Target, a putative pterin-4-alpha-carbinolamine dehydratase from bacteria: MSNLKDEKCVPCMGGIPPLSLAAIRTYQPEAPDWELLEEDGIQKIRRNFAFDKYPLALAFVQQVGMLAEDEGHHPVMVVEWGRVTVTWWTHKIKGLHRNDFIMAAKSDDLYQALVAN

Starting binder, a nanobody: QVQLVESGGGLVQAGGSLRLSCAASGFTLATDNNYWYRQAPGKEREWVAAINSETGRTRYADSVKGRFTISRDNAKNTVYLQMNSLKPEDTAVYYCNVREVNEDYKFENYWGQGTQVTVSA

The two are predicted to dock like this:
Amino acid sequence: MSNLKDEKCVPCMGGIPPLSLAAIRTYQPEAPDWELLEEDGIQKIRRNFAFDKYPLALAFVQQVGMLAEDEGHHPVMVVEWGRVTVTWWTHKIKGLHRNDFIMAAKSDDLYQALVAN
Amino acid sequence: QVQLVESGGGLVQAGGSLRLSCAASGFTLATDNNYWYRQAPGKEREWVAAINSETGRTRYADSVKGRFTISRDNAKNTVYLQMNSLKPEDTAVYYCNVREVNEDYKFENYWGQGTQVTVSA
Repeated sequence: MSNLKDEKCVPCMGGIPPLSLAAIRTYQPEAPDWELLEEDGIQKIRRNFAFDKYPLALAFVQQVGMLAEDEGHHPVMVVEWGRVTVTWWTHKIKGLHRNDFIMAAKSDDLYQALVAN
Repeated sequence: QVQLVESGGGLVQAGGSLRLSCAASGFTLATDNNYWYRQAPGKEREWVAAINSETGRTRYADSVKGRFTISRDNAKNTVYLQMNSLKPEDTAVYYCNVREVNEDYKFENYWGQGTQVTVSA
């Protein structure tokens, strides 16, 4: 068994159901600081990332954006002074996919590496 | 009523060990994921460790990996954090967390009051 952060996203085919509550519970510890929510019937995961400098927040957004492009799976990001909010879900299935937890775990690693400097 | 009570904190020299306990009452720990968090003075609370209720798999923050071990004793309804090779940077209040995934697609978080760990140089 491998950590989700070390996996690659897989292409998501439409027509499959979003993750069950049991599956979400199983993946949750891989992304422990991510909130679970539902907006307009769509399950999503979201985390606020704190920054004390705006240029560092912008660098984080660029790094997550490059990760998203490399993996072929893209988030919504909102950047503000002191905070970046990242939201993952899979549009094709209108909910959560295992890929969303992979990307959340990778986003956490990018943040930790960036703020450790 | 759900209660989580942490214990086992204290003062220890760098390089030493402590074992934290989190005893649950009013519900069964085995049905939900269990977490340890910590908060140093003037800092945000940070995640430390997790144990998956279904698989028993454990996860650790990079800062504690290899030094800390989370475990659970279902018979005692208690989760533990074994902390070895302690560093002054580990000084914090440690919190036990139980996180339920409910039918409304929300996480319900239950927290203990915390136990102080102080690591002297």

All structures and outcomes here are computed, not measured, so every statement about binding is an inference from models rather than an observation. Residues are numbered sequentially along each chain.

### Mutant 1: R99Y and N102V

Both edits fall in CDR3 of the starting binder. R99 packs against Q28 of the target and hydrogen-bonds to the backbone of target P32. N102 sits near target L21 but makes only slight contact. R99Y replaces a long, positively charged chain with an aromatic ring; N102V replaces a polar amide with a small nonpolar group.

The mutant is inferior by the score, and by a wide margin, so the starting design remains the running best. The model finds no dependable placement for either new side chain, which leaves no new contacts to read. One likely factor is that Y99 lacks arginine's positive charge, though N102V may share the blame.

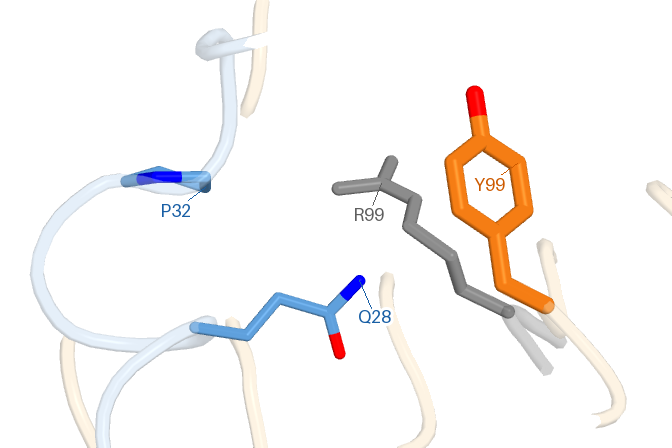
R99Y, with Y99 (orange) laid onto the earlier design's pose over R99 (gray), near target residues Q28 and P32 (blue). These views use one predicted model apiece and draw its polar contacts as dashes; the text goes by what most predictions agree on, which may be fewer bonds.

### Mutant 2: R99K and F107T

This mutant also edits CDR3 of the starting design. R99K keeps the positive charge at the position that touches target Q28 and P32. F107T removes a large ring that packs on target I24, Q28, E35 and L36, and puts a small side chain with a hydroxyl in its place.

By the score this mutant is superior, and it becomes the running best. K99 still packs on Q28 but no longer hydrogen-bonds to P32. T107 gives up the broad packing of F107; its backbone now pairs with the backbone of target L36, and its side chain hydrogen-bonds there too. Elsewhere, the backbone of V101 gains a hydrogen bond to target R25, while E54 loses one to T26. The likely gain is that a small polar residue suits the exposed backbone at L36, although the two edits are not separated.

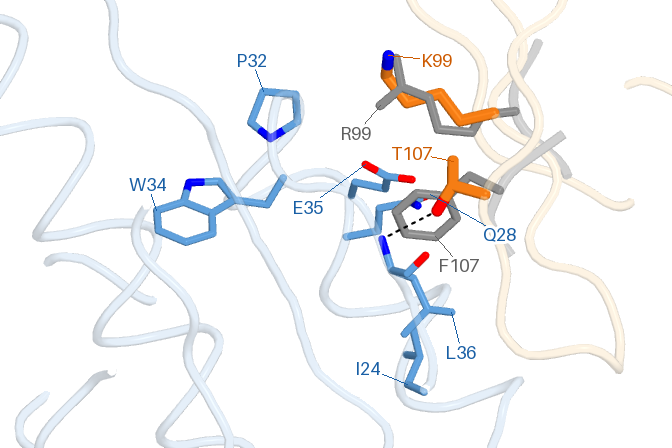
F107T and R99K, with target residues I24, Q28, P32, W34, E35 and L36.

### Mutant 3: A50V and Y105F

A50, in CDR2, lies beside target P29 with little contact. Y105, in CDR3, packs on target L21, I24, L36 and Q43. A50V enlarges a nonpolar side chain, and Y105F removes only the tyrosine's hydroxyl.

The mutant is superior by the score and is carried forward. V50 now packs on P29, while F105 keeps L21, I24 and Q43 but loses L36. V101 gains packing on I24. There are costs: N33 and Y35 both lose hydrogen bonds to target Q28, and Y35 no longer packs on P29. A larger nonpolar group against a proline is a plausible benefit, but the share owed to F105 is unclear.

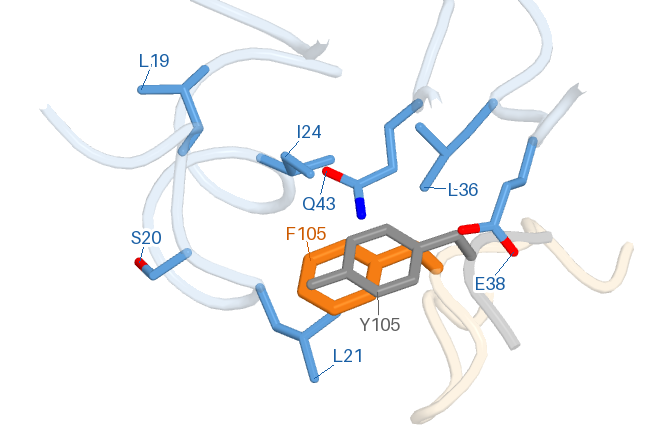
Y105F, with target residues L19, S20, L21, I24, L36, E38 and Q43.

### Mutant 4: K99R and F105Y

Both edits restore starting residues in CDR3. In the running best, K99 makes slight contact with target Q28 and P32, and F105 packs on L21, I24 and Q43.

The mutant is inferior by the score, and the running best stands. R99 recovers its hydrogen bond to the backbone of P32, and Y105 packs on the same three target residues as F105 did. The listed contacts therefore do not explain the drop; if anything, they suggest that the recovered hydrogen bond is not worth much here.

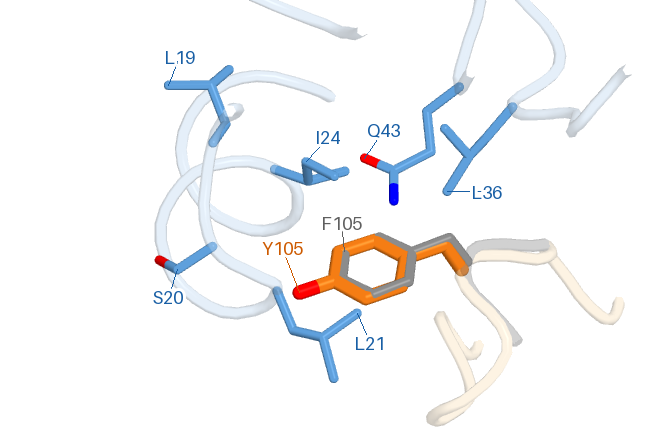
F105Y, with target residues L19, S20, L21, I24, L36 and Q43.

### Mutant 5: R59G and D104E

R59, in CDR2, forms a salt bridge with target E30, packs on it, and hydrogen-bonds to the backbone of P29. R59G removes that whole side chain. D104, in CDR3, only grazes target E38, and D104E lengthens it while keeping its negative charge.

This mutant is inferior by a large margin and is not carried forward. G59 holds no steady contact with the target, and E104 touches E38 as slightly as D104 did. N33 gains a hydrogen bond to Q28 and T107 gains one to the backbone of L36, but these do not compensate. The likely cause is the lost charge pairing with E30, since glycine has no side chain to supply it.

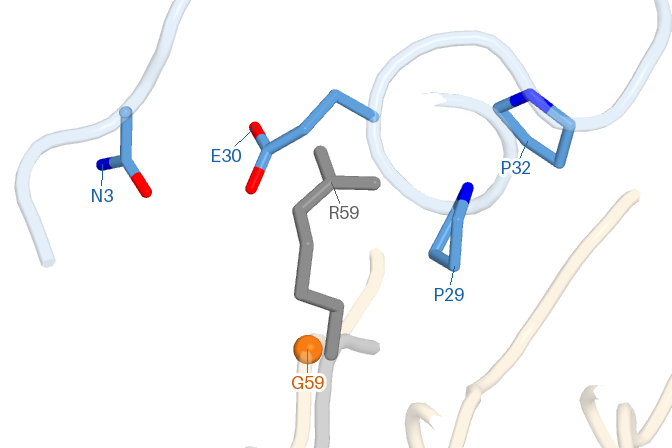
R59G, with target residues N3, P29, E30 and P32.

### Mutant 6: Y35R and V50I

Y35, in CDR1, packs its ring on target P32, and V50, in CDR2, packs on target P29. Y35R exchanges the ring for a charged chain. V50I is a milder edit, adding one carbon to a nonpolar group.

The score puts this mutant far below the running best, which is unchanged. No reliable pose emerges for either new residue. Losing an aromatic ring beside a proline may be the main problem, but the part played by I50 cannot be told apart.

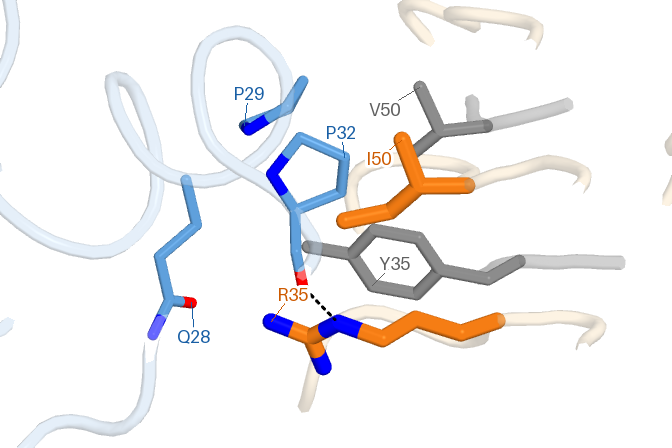
Y35R and V50I, with target residues Q28, P29 and P32.

### Mutant 7: Y35S and T107E

Here Y35, packed on target P32, becomes a small polar serine. In CDR3, T107, which hydrogen-bonds to target Q28, becomes a negatively charged glutamate.

The mutant is again far inferior by the score, and the running best holds. The model commits to no placement for S35 or E107. Serine has no ring to cover P32, and glutamate brings a negative charge into a region that includes target E35; either could contribute.

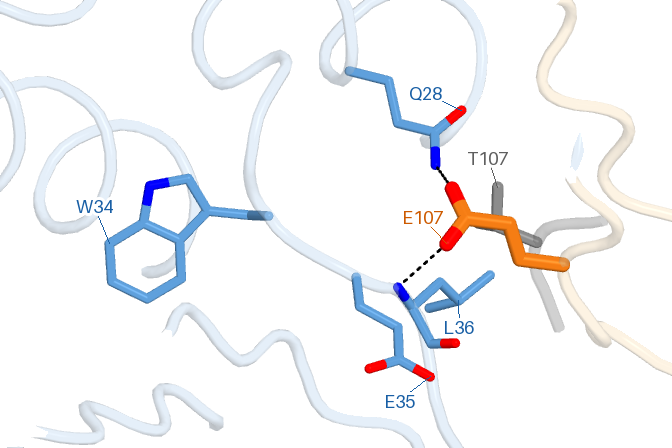
T107E, with target residues Q28, W34, E35 and L36.

### Mutant 8: N33W and E103W

N33, in CDR1, hydrogen-bonds to the backbone of target R25 and packs on P29. E103, in CDR3, lies beside L21 with slight contact. Both become tryptophan, the largest side chain.

By the score the mutant is inferior by a wide margin, and it is set aside. Neither tryptophan has a trustworthy position in the model. At 33, a bulky ring probably does not fit where a compact amide sits between R25 and P29, though W103 may also disturb the loop.

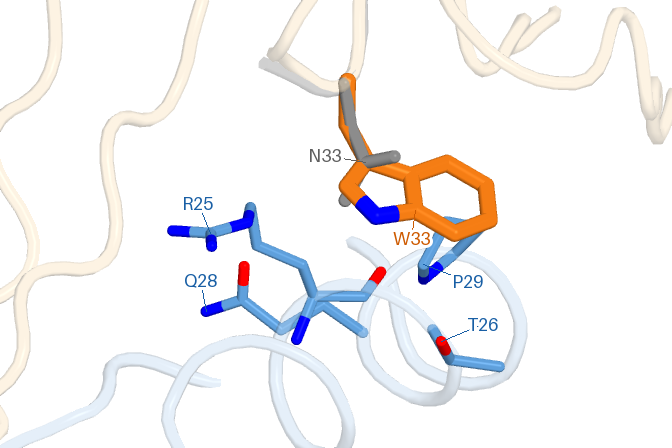
N33W, with W33 laid onto the earlier design's pose, near target residues R25, T26, Q28 and P29.

### Mutant 9: T31E and E54L

T31, in CDR1, lightly touches target R25. E54, in CDR2, forms a salt bridge with R25 and packs on A22, R25 and T26. T31E adds a negative charge near R25, while E54L removes one.

The mutant is much inferior by the score, and the running best is kept. E31 finds no steady partner, and L54 merely brushes the residues that E54 packed on. V101 also loses its packing on I24. Leucine cannot pair with the positive charge of R25, which is the likeliest reason for the fall.

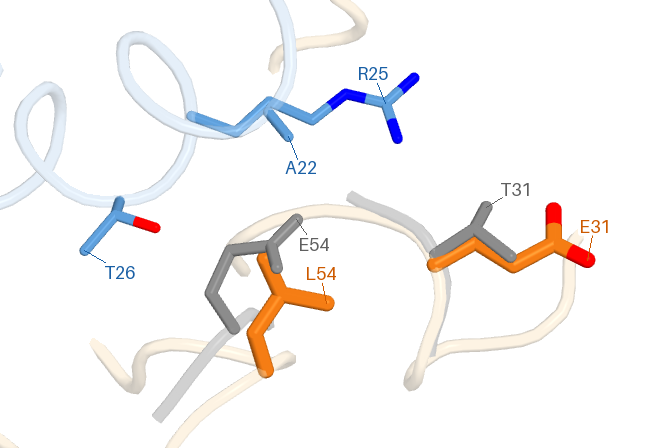
E54L and T31E, with target residues A22, R25 and T26.

### Mutant 10: V101Y and F105Y

Two CDR3 residues become tyrosine. V101 packs on target I24 and R25, and F105 packs on L21, I24 and Q43.

The outcome is far inferior by the score, so neither edit is kept. Y101 packs on R25, Q28 and L36 but leaves I24. Y105 holds its earlier contacts and adds L36. E54 stops packing on A22, and T107 trades its hydrogen bond to Q28 for one to the backbone of L36. The contacts are at least as broad as before, so they do not account for the result; the bulk of Y101 is a possible strain.

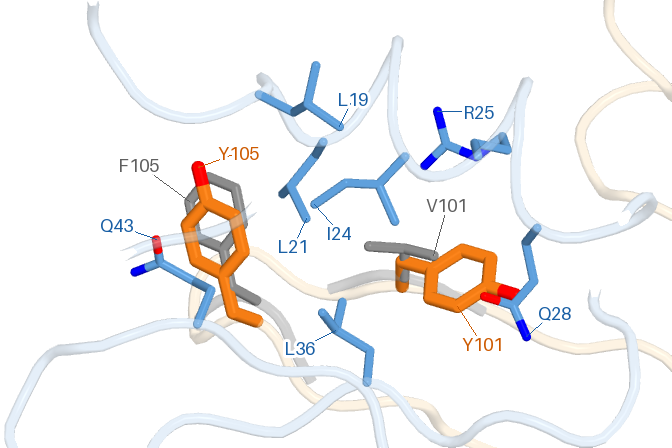
F105Y and V101Y, with target residues L19, L21, I24, R25, Q28, L36 and Q43.

### Mutant 11: N102T and F105Y

F105Y appears again, now with a neighboring CDR3 edit. N102 makes slight contact with target L21, and N102T swaps its amide for a smaller side chain with a hydroxyl. F105 packs on L21, I24 and Q43.

This mutant is superior by the score and becomes the running best. T102 touches L21 no more than N102 did. Y105 now packs on L21, I24, L36, E38 and Q43, E103 packs on L21, and T107 hydrogen-bonds to the backbone of L36 through both its backbone and its side chain. Tyrosine combines a ring for the nonpolar residues with a hydroxyl suited to a partly polar surface, but N102T may also help.

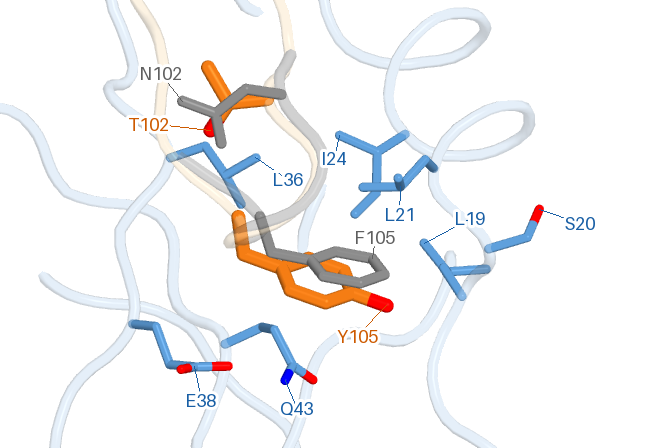
F105Y and N102T, with target residues L19, S20, L21, I24, L36, E38 and Q43.

### Mutant 12: E54I and K99I

E54 packs on target R25 and T26 and forms a salt bridge with R25. K99 lightly touches Q28 and P32. Both charged residues become isoleucine.

The mutant is inferior by a large margin, and the running best remains. Neither isoleucine is placed with any confidence. Losing the negative charge opposite R25 is the likeliest harm, with the loss of positive charge at 99 a second candidate.

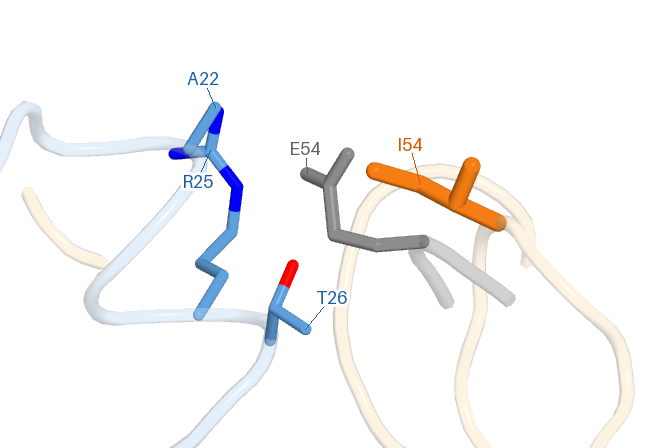
E54I, with I54 laid onto the earlier design's pose, near target residues A22, R25 and T26.

### Mutant 13: N33S and Y35I

Both edits are in CDR1. N33 hydrogen-bonds to the backbone of target R25 and packs on P29; Y35 packs on P32. Serine is smaller but still polar, and isoleucine is nonpolar but not aromatic.

By the score this mutant is far inferior, and it is dropped. S33 still packs on P29 but loses the hydrogen bond to R25, and I35 scarcely meets P32. V50 gains packing on P32 and K99 on Q28, while R59 shifts its backbone hydrogen bond from P29 to E30. E54 loses its salt bridge with R25, and V101 its packing on I24. Serine's shorter reach and the missing ring are both plausible causes.

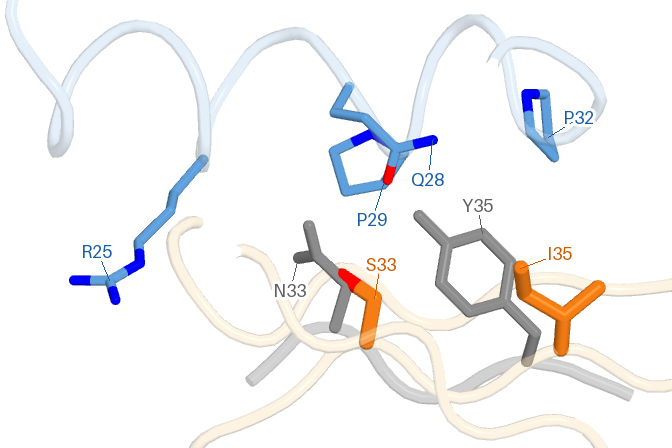
N33S and Y35I, with target residues R25, Q28, P29 and P32.

### Mutant 14: E54K and T107F

E54K reverses the charge that pairs with target R25. T107F restores the starting ring in place of a threonine that hydrogen-bonds to Q28 and to the backbone of L36.

The mutant falls far below the running best by the score. K54 has no steady contact, and F107 packs on L36, L37 and Q43 without the threonine's hydrogen bonds. D32 forms a salt bridge with R25, the backbone of T31 hydrogen-bonds to R25, and N33 does so to Q28. Against that, Y37 loses D33, N52 loses the backbone of T26, and V101 loses I24. Repulsion between K54 and R25 is a likely contributor.

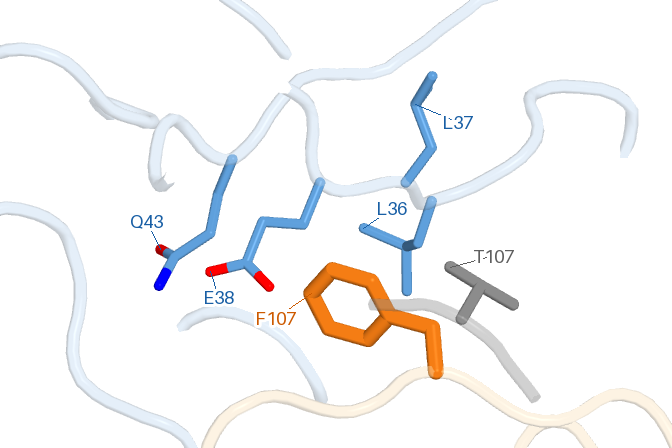
T107F, with the old binder laid onto the new pose, near target residues L36, L37, E38 and Q43.

### Mutant 15: Y105T and T107S

Y105 packs on target L21, I24, L36, E38 and Q43, and T107 hydrogen-bonds to Q28 and the backbone of L36. Y105T removes the ring; T107S removes only a methyl group.

The mutant is inferior by the score, though not drastically, and the running best stays. T105 keeps no steady contact, and S107 only skims Q28 and L36. D32 gains a salt bridge with R25; V101 gains a backbone hydrogen bond to R25 and packing on L36; Y37 loses its hydrogen bond to D33. Threonine is probably too small to replace the ring's packing.

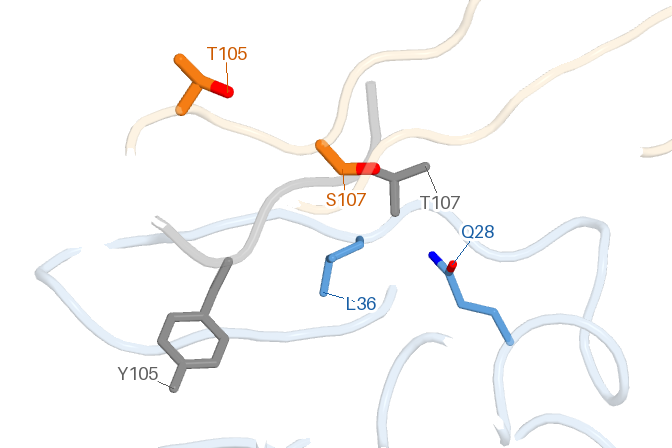
Y105T and T107S, with the old binder laid onto the new pose, near target residues Q28 and L36.

### Mutant 16: N33M and T107S

T107S returns, this time with N33M. N33 hydrogen-bonds to the backbone of target R25 and packs on P29, and T107 makes the hydrogen bonds described above. Methionine is longer and nonpolar.

The score places this mutant far below the running best, which is unchanged. The model gives no firm position for M33 or S107. Methionine cannot replace the hydrogen bond from N33, a likely weakness, but T107S may add to it.

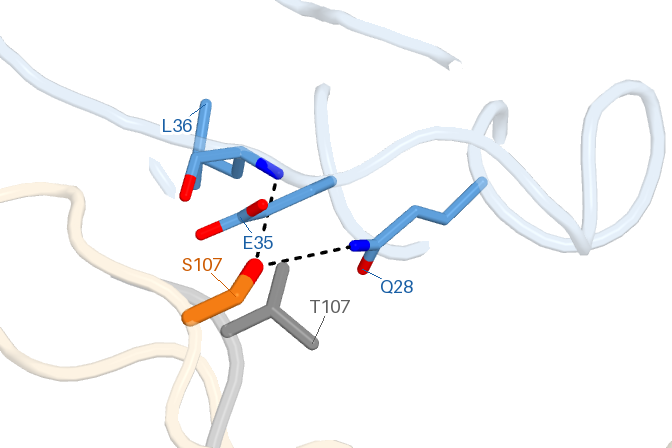
T107S, with target residues Q28, E35 and L36.

### Final design

The best design overall is mutant 11. It differs from the starting binder by A50V, R99K, N102T and F107T, with Y105 back to its original identity. It is far superior to the start by the score, and its modelled interface is confident.

Final binder: QVQLVESGGGLVQAGGSLRLSCAASGFTLATDNNYWYRQAPGKEREWVAVINSETGRTRYADSVKGRFTISRDNAKNTVYLQMNSLKPEDTAVYYCNVKEVTEDYKTENYWGQGTQVTVSA

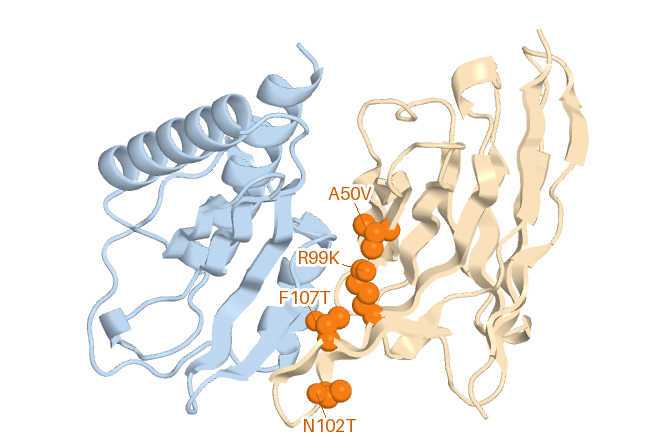
The whole final complex, with the target in pale blue, the binder in pale orange, and the side chains that differ from the start as orange spheres.

### What this target wants from a binder

These lessons are what the predictions favor, and because every mutant pairs two edits, none is proven for a single position.

The target's charged residues call for opposite charges: an acid at 54 for R25, and a base at 59 for E30. Every edit that removes either charge is far inferior. Position 99 favors lysine; arginine, tyrosine and isoleucine all appear in inferior mutants, and the contacts do not show why lysine surpasses arginine.

The prolines favor snug, mostly nonpolar partners: an aromatic ring at 35 for P32, and valine at 50 for P29. At 33, asparagine is best left alone, since serine, methionine and tryptophan all accompany large losses.

In CDR3, 105 favors an aromatic ring over L21 and I24. Tyrosine and phenylalanine both appear in superior mutants, while threonine does not. Position 101 favors compact valine over tyrosine. At 107, threonine suits the backbone of L36; avoid a large ring, an acid, and perhaps even serine.